The target is elongation factor 1-beta from a DPANN group archaeon.

Target sequence: MTNILLTLKILPKHPEVDMEQLRKQTELIVDEFGAKLLKTEEEPMAFGLKALKIIVTFKEEDNPNVDILEEKLQALEMVSSTEVTDIRRAFG

Starting binder: SRRVSRMLDQYIEYFEMLIEEVRGMRSASELEAARKAALAFQVANSEPLMRELAKLSPREIEGLRGKMERLRRLIGRAYRLIEEKRRAAERQ

Here is the predicted structure of the unmutated complex.
């Protein structure tokens, strides 16, 4: 059984976005997608702007449509854009 | 350092010009475009600036603190002005 580790970077619309609220909405979407949220981390970029970096895992055999996950995340009112920055297989 | 100070000046100039442009905007679509442009500028310039800041001593950073505080206030002001005007345009 092989899990996929998907790393996404979520950019809020502006520096004053409530990052805790964004994190909570992201968790709900990942759960609805049927994946597991392994980690979240705020990545400071300068002058109050932060990105939310998340690591999501799912089974390779399930082969879910990652574009749908991105679409749902991008539809959040607080979100300007999303980017998949890494995809890896995890063994063990 | 002189290089970081110049980068901050360019950043400040950008947001000062943006605020002036936003004052003349009337439509929600123009204002959303302005928000996106401001965010794109921050994303493009944050990593280079943070990399240069990391090279500075605490004394050098202290010498730039006034500029950094001014820039932080300008950035916040720009986004708040954009949002205020966007909401007003949508009520029309």
């Amino acid at each position: 059984m092989t899990n996929i580790l998907l790393t996404l970077k979520i950019l809020p619309k502006h520096p004053e976005v409530d990052m805790e609220q964004l994190r909570k909405q992201t968790e709900l979407i990942v759960d609805e997608f049927g994946a597991k949220l392994l980690k979240t981390e705020e990545e400071p970029m300068a002058f109050g702007l932060k990105a939310l970096k998340i690591i999501v895992t799912f089974k390779e055999e399930d082969n879910p449509n990652v574009d749908i996950l991105e679409e749902k995340l991008q539809a959040l009112e607080m979100v300007s854009s999303t980017e998949v920055t890494d995809i890896r297989r995890a063994f063990g | 350092s002189r290089r970081v100070s110049r980068m901050l000046d360019q950043y400040i100039e950008y947001f000062e010009m943006l605020i002036e442009e936003v004052r003349g905007m009337r439509s929600a679509s123009e204002l959303e475009a302005a928000r996106k442009a401001a965010l794109a500028f921050q994303v493009a310039n944050s990593e280079p600036l943070m990399r240069e800041l990391a090279k500075l001593s605490p004394r050098e950073i202290e010498g730039l603190r006034g500029k950094m505080e001014r820039l932080r206030r300008l950035i916040g002001r720009a986004y708040r002005l954009i949002e205020e005007k966007r909401r007003a345009a949508e009520r029309q």

Every structure and every shift in binding described here comes from computation, and none is measured.

Q: The binder's R35 lies against target K13 and hydrogen-bonds to its backbone, while its L39 touches target L11, K13 and L49. Would R35K/L39I hurt the binder's grip?

A: Yes, predicted binding weakens greatly, and no reliable bound arrangement emerges. Charge and greasiness are preserved, so arginine's reach or leucine's shape may matter.

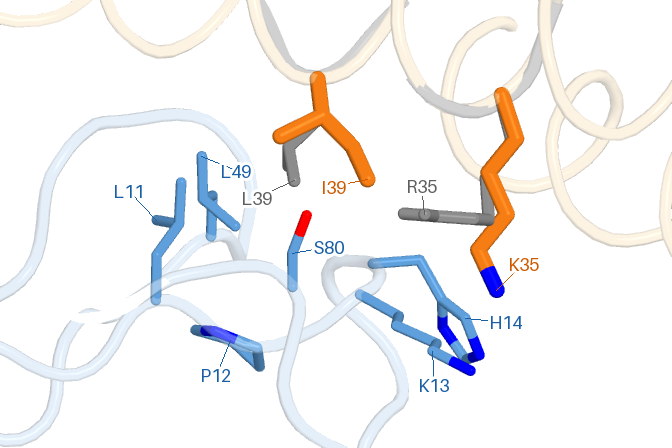
R35K/L39I is overlaid on the earlier pose near target L11, K13 and L49, with old side chains gray, new ones orange and target residues blue. Here and below, any dashes link polar atoms that lie close in one sampled model; the text counts only contacts that most of the models share.

Q: Binder S46 rests on target M45; binder L71 meets target F47, which the binder's R72 only grazes. Is the design improved by S46F/L71A/R72E?

A: It appears not; modelled binding is far worse, and the placement is uncertain. Phenylalanine may crowd a small site, or alanine may leave target F47 uncovered.

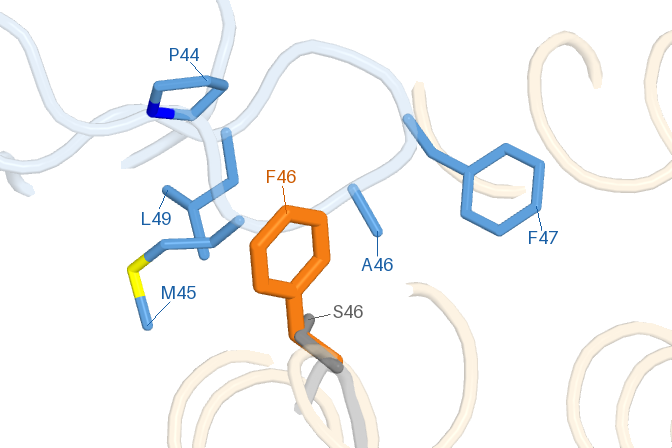
S46F is overlaid on the earlier pose beside target M45, A46 and F47.

Q: L8Y/R35Y replaces binder residues touching target F47 and K13, respectively. Does this candidate bind more tightly or more loosely than the starting design?

A: Much more loosely, by prediction. Without a dependable complex, crowding by either ring is only a guess.

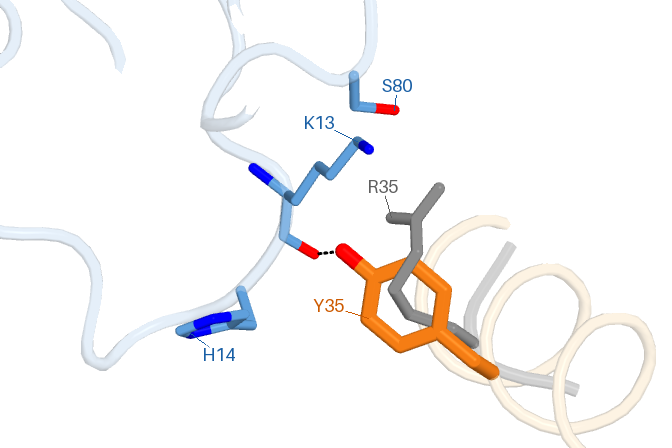
R35Y is shown with target K13, H14 and S80.

Q: Binder Y11 brushes target F47, and binder V43 sits against target L11 and M45. Would Y11D/V43F weaken binding?

A: Yes, a large loss is expected, with no clear docking position. Charge near a greasy ring, or bulk in valine's place, could be responsible.

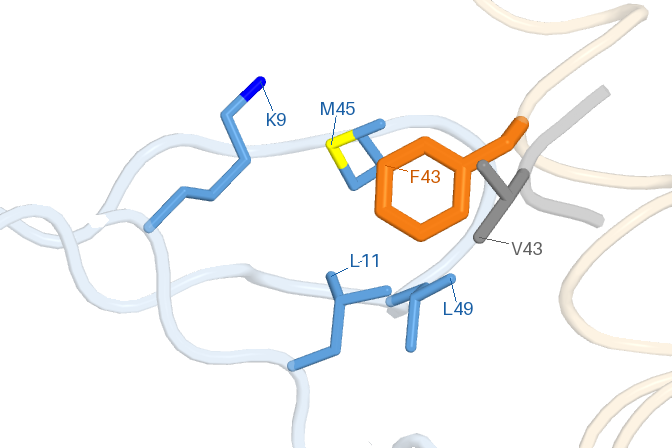
V43F appears among target L11, M45 and L49.

Q: Binder R80 forms a salt bridge with target E16, while binder R35 and S46 meet target K13 and M45. Does R35M/S46T/R80K help?

A: No, computed binding falls sharply, and the arrangement is unresolved. Methionine cannot supply arginine's side-chain hydrogen bond, though the other changes may share the blame.

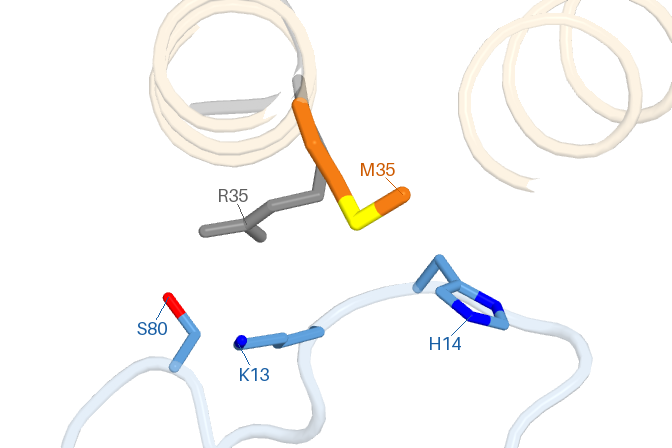
R35M is drawn beside target K13, H14 and S80.

Q: R35P/L39F/R80D alters the binder's two contacts with target K13 and its bridge to target E16. Tighter or looser?

A: Far looser in the prediction, which finds no trustworthy fit. Proline may distort the binder's second helix, and aspartate may repel target E16.

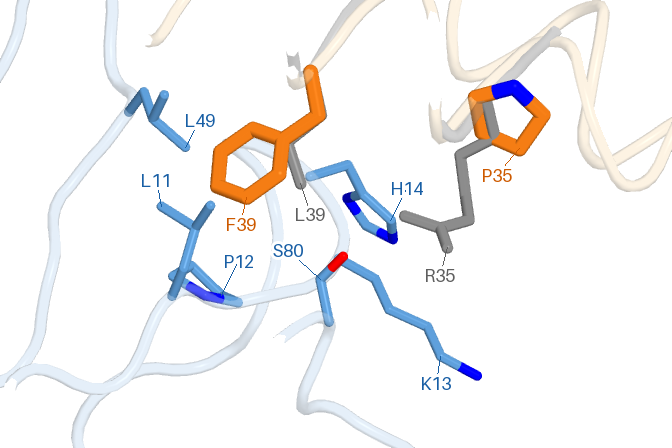
R35P/L39F is overlaid on the earlier pose near target L11, K13 and L49.

Q: Still in the starting binder, Q42 on the second helix touches target L49, and R86 on the third has no lasting partner. Would Q42M/R86K hurt the grip?

A: No, predicted binding improves, making this the best design so far. Binder M42 keeps target L49 and reaches target P15, while binder Y11 settles against target F47. Methionine plausibly suits these nonpolar neighbours better than a polar amide does. Binder K86 makes no steady contact, but neither change is tested alone.

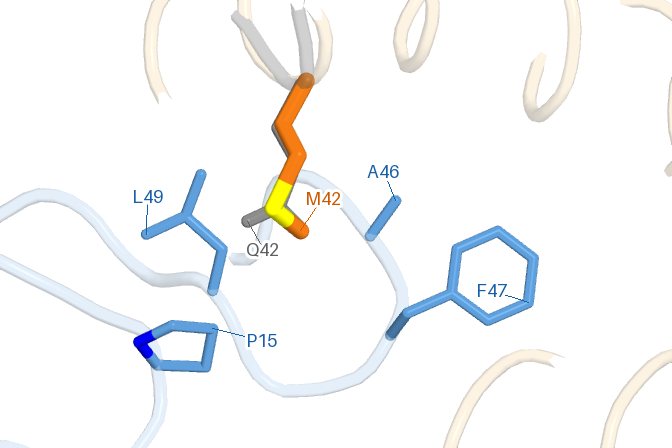
Q42M is shown with target P15, F47 and L49.

Q: With Q42M/R86K carried forward, binder L8 skims target F47, binder L71 presses on it, and binder L39 meets target L11, K13 and L49. Is L8E/L39K/L71F an improvement?

A: It appears not; modelled binding is much weaker, with no settled placement. Lysine may be poorly tolerated among the target's leucines and beside its positive K13.

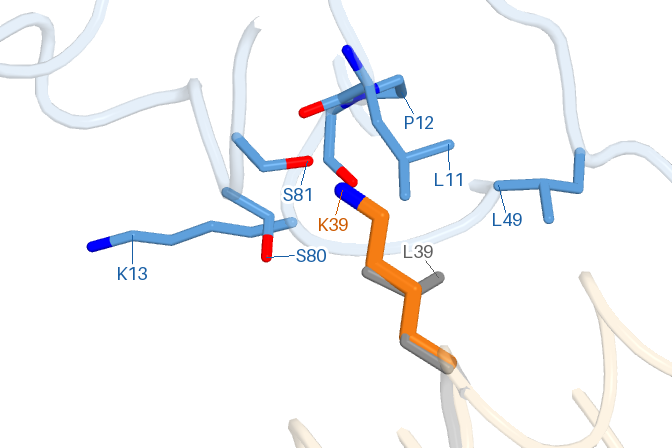
L39K is overlaid on the earlier pose beside target L11, K13 and L49.

Q: Binder L71, on the third helix, leans on target F47. Does L71Y alone bind more tightly or more loosely than the best design so far?

A: Much more loosely, as computed. Tyrosine still touches target F47, but binder Y11 loses that ring and binder M50 loses target A46. The larger side chain probably disturbs the fit around this target loop.

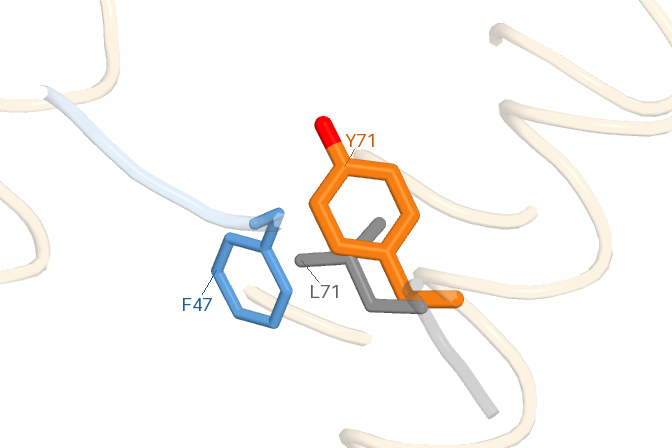
L71Y appears beside target F47.

Q: Binder Y79, further along that helix, lies against target H14 and P15. Would Y79F weaken binding?

A: No, it is predicted to strengthen it, and the change is kept. Phenylalanine holds the same partners, and binder R35 gains a hydrogen bond to target S80. Only a hydroxyl is removed, suggesting that this site prefers a plain nonpolar ring.

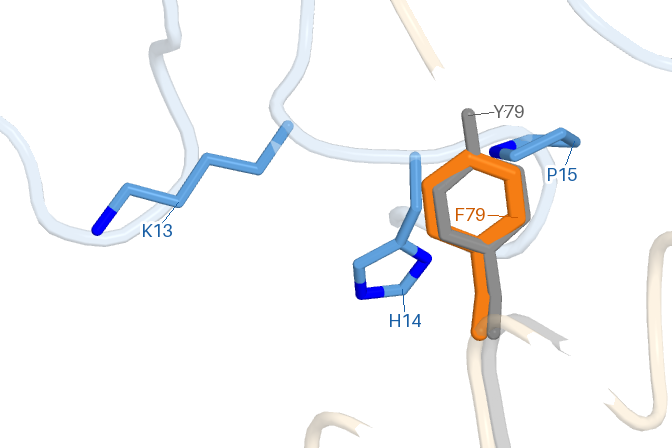
Y79F is drawn with target K13, H14 and P15.

Q: The binder's own L49, on its second helix, contacts target F47. Is the design improved by L49V?

A: It appears not; predicted binding is about the same, so leucine stays. Valine still reaches the ring, which may be why the smaller side chain is tolerated.

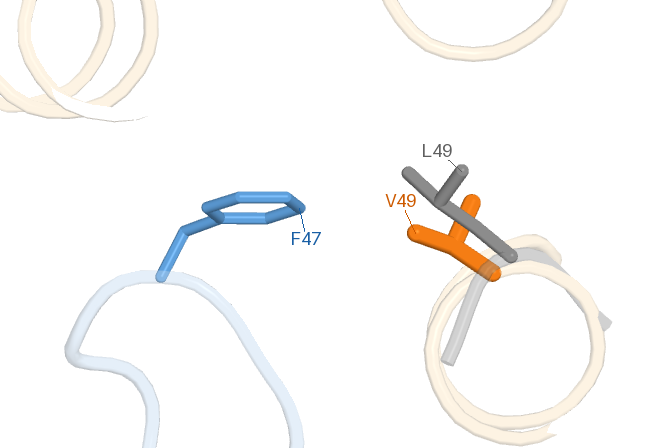
Binder L49V is shown beside target F47.

Q: Binder R35 now bonds to target K13 and S80, binder L39 touches target L11, K13 and L49, and binder F79 covers target H14 and P15. Does R35P/L39Y/F79L tighten or loosen the hold?

A: It is expected to loosen it greatly, leaving no credible complex. Proline cannot make arginine's hydrogen bonds, although this combination isolates no cause.

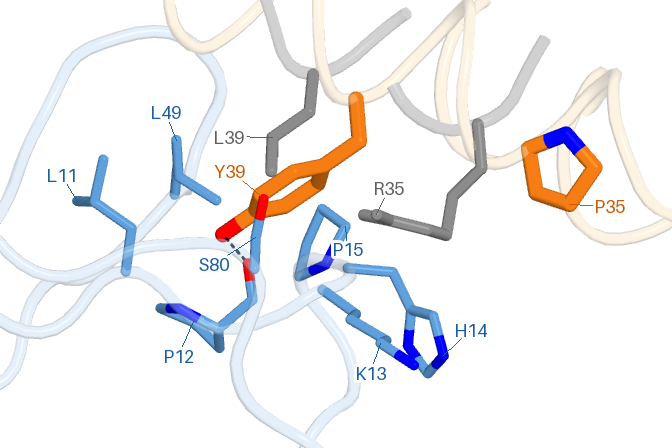
R35P/L39Y appears near target L11, K13, L49 and S80.

Q: Binder Y11 touches target F47, while binder L39 and V43 together cover target L11, K13, M45 and L49. Would Y11F/L39I/V43L hurt the grip?

A: Yes, severely, according to the prediction. Binder F11 retains target F47, but binder I39 keeps only target L49, and binder L43 only target M45. Binder M50 also loses target A46. A new salt bridge from binder R87 to target E77 does not compensate. Both second-helix replacements leave target L11, suggesting that shape matters on this strand as well as greasiness.

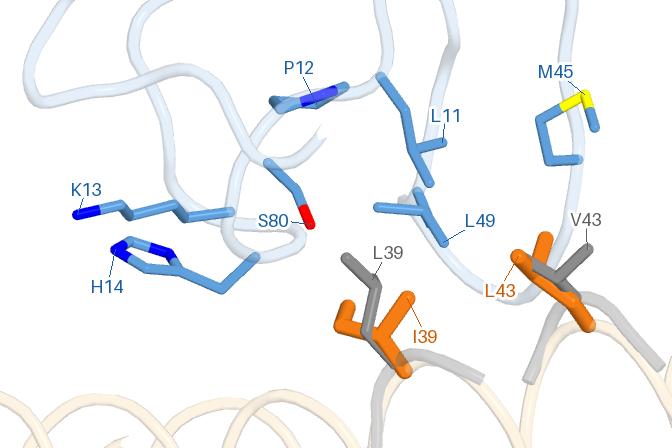
L39I/V43L is drawn with target L11, K13, M45 and L49.

Q: On the binder's third helix, M68 and R72 rest against target F47, and G76 scarcely reaches target E16. Does M68Y/R72I/G76R improve matters?

A: It appears so; computed binding improves, and all three changes carry forward. Binder Y68 hydrogen-bonds to the backbone of target F47, binder I72 lies against that residue, and binder R76 meets target E16. The binder's M42 and N45 also reach target F47, and its S46 bonds to the backbone of target A46. A hydroxyl for the backbone, a greasy neighbour for the ring and positive charge near glutamate could each contribute.

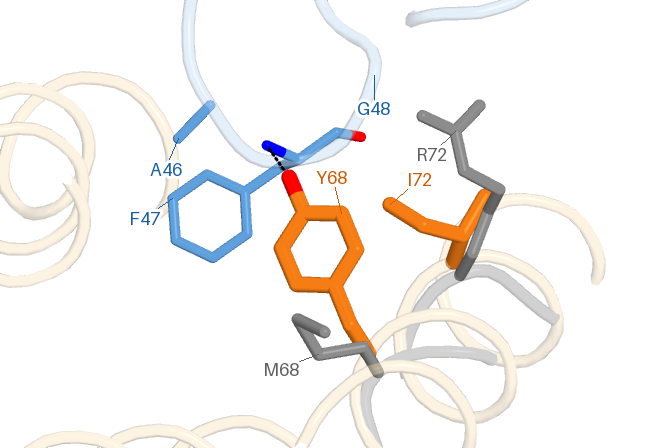
M68Y/R72I is shown beside target A46, F47 and G48.

Q: Binder Y11 meets target F47, binder M42 spans target P15, F47 and L49, and binder M50 covers target M45 and A46. Is Y11F/M42P/M50E tighter or looser than the best design so far?

A: Far looser, as modelled, despite some new contacts elsewhere. Binder F11 keeps its partner, but binder P42 loses target P15, and binder E50 merely grazes target A46. Proline within a helix and charge against a nonpolar patch are both plausible costs.

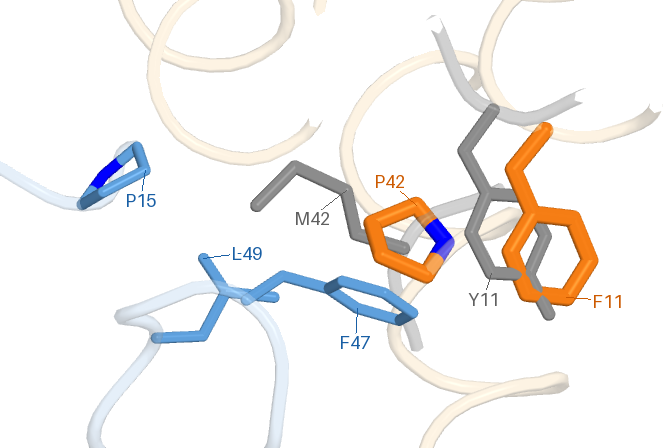
Y11F/M42P appears with target P15, F47 and L49.

Q: Binder L39 sits among target L11, K13 and L49, and binder I75 touches target F47. Would L39H/I75P weaken binding?

A: Yes, predicted binding worsens, and the candidate is dropped. Binder H39 gains hydrogen bonds to target S80 and the backbone of target P12, but leaves target L49. Binder P75 still touches target F47, yet binder Y68 loses its bond there and binder L49 loses target A46 and F47. Proline may bend the third helix, though histidine's share is unknown.

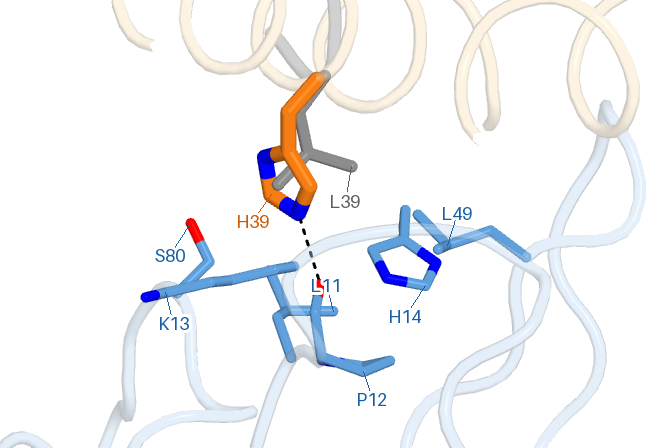
L39H is drawn among target L11, P12, K13 and S80.

The best design overall carries Q42M/M68Y/R72I/G76R/Y79F/R86K and is predicted to bind far better than the start.

Final binder: SRRVSRMLDQYIEYFEMLIEEVRGMRSASELEAARKAALAFMVANSEPLMRELAKLSPREIEGLRGKYERLIRLIRRAFRLIEEKKRAAERQ

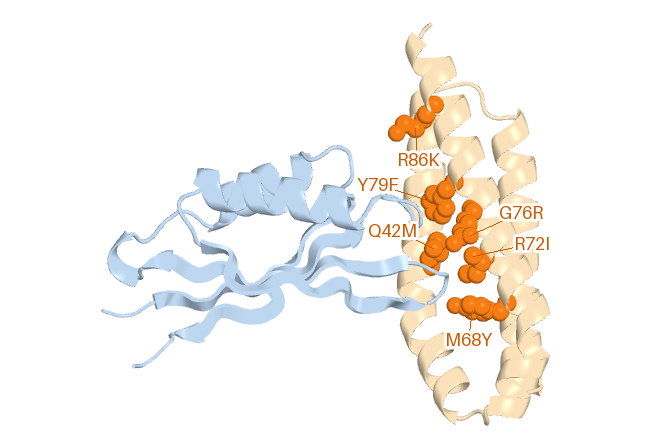
The final complex shows the target in pale blue and the binder in pale orange, with changed side chains as orange spheres.

The predictions favor a binder that surrounds target F47 with well-fitted hydrophobic side chains, here Y11, M42, L49, L71, I72 and I75, while its S46 and Y68 offer hydroxyls to the nearby target backbone. On the target's strands they favor binder L39 and V43, with binder R35 bonding to the backbone of target K13. Further along that target loop, they favor binder F79 against H14 and P15, and binder R76 and R80 beside E16.

They tolerate valine at binder position 49 but disfavor tyrosine at 71. Less certainly, because these changes come in groups, they disfavor replacing binder R35 or L39, putting proline in the helices, and placing charge against the target's nonpolar patches.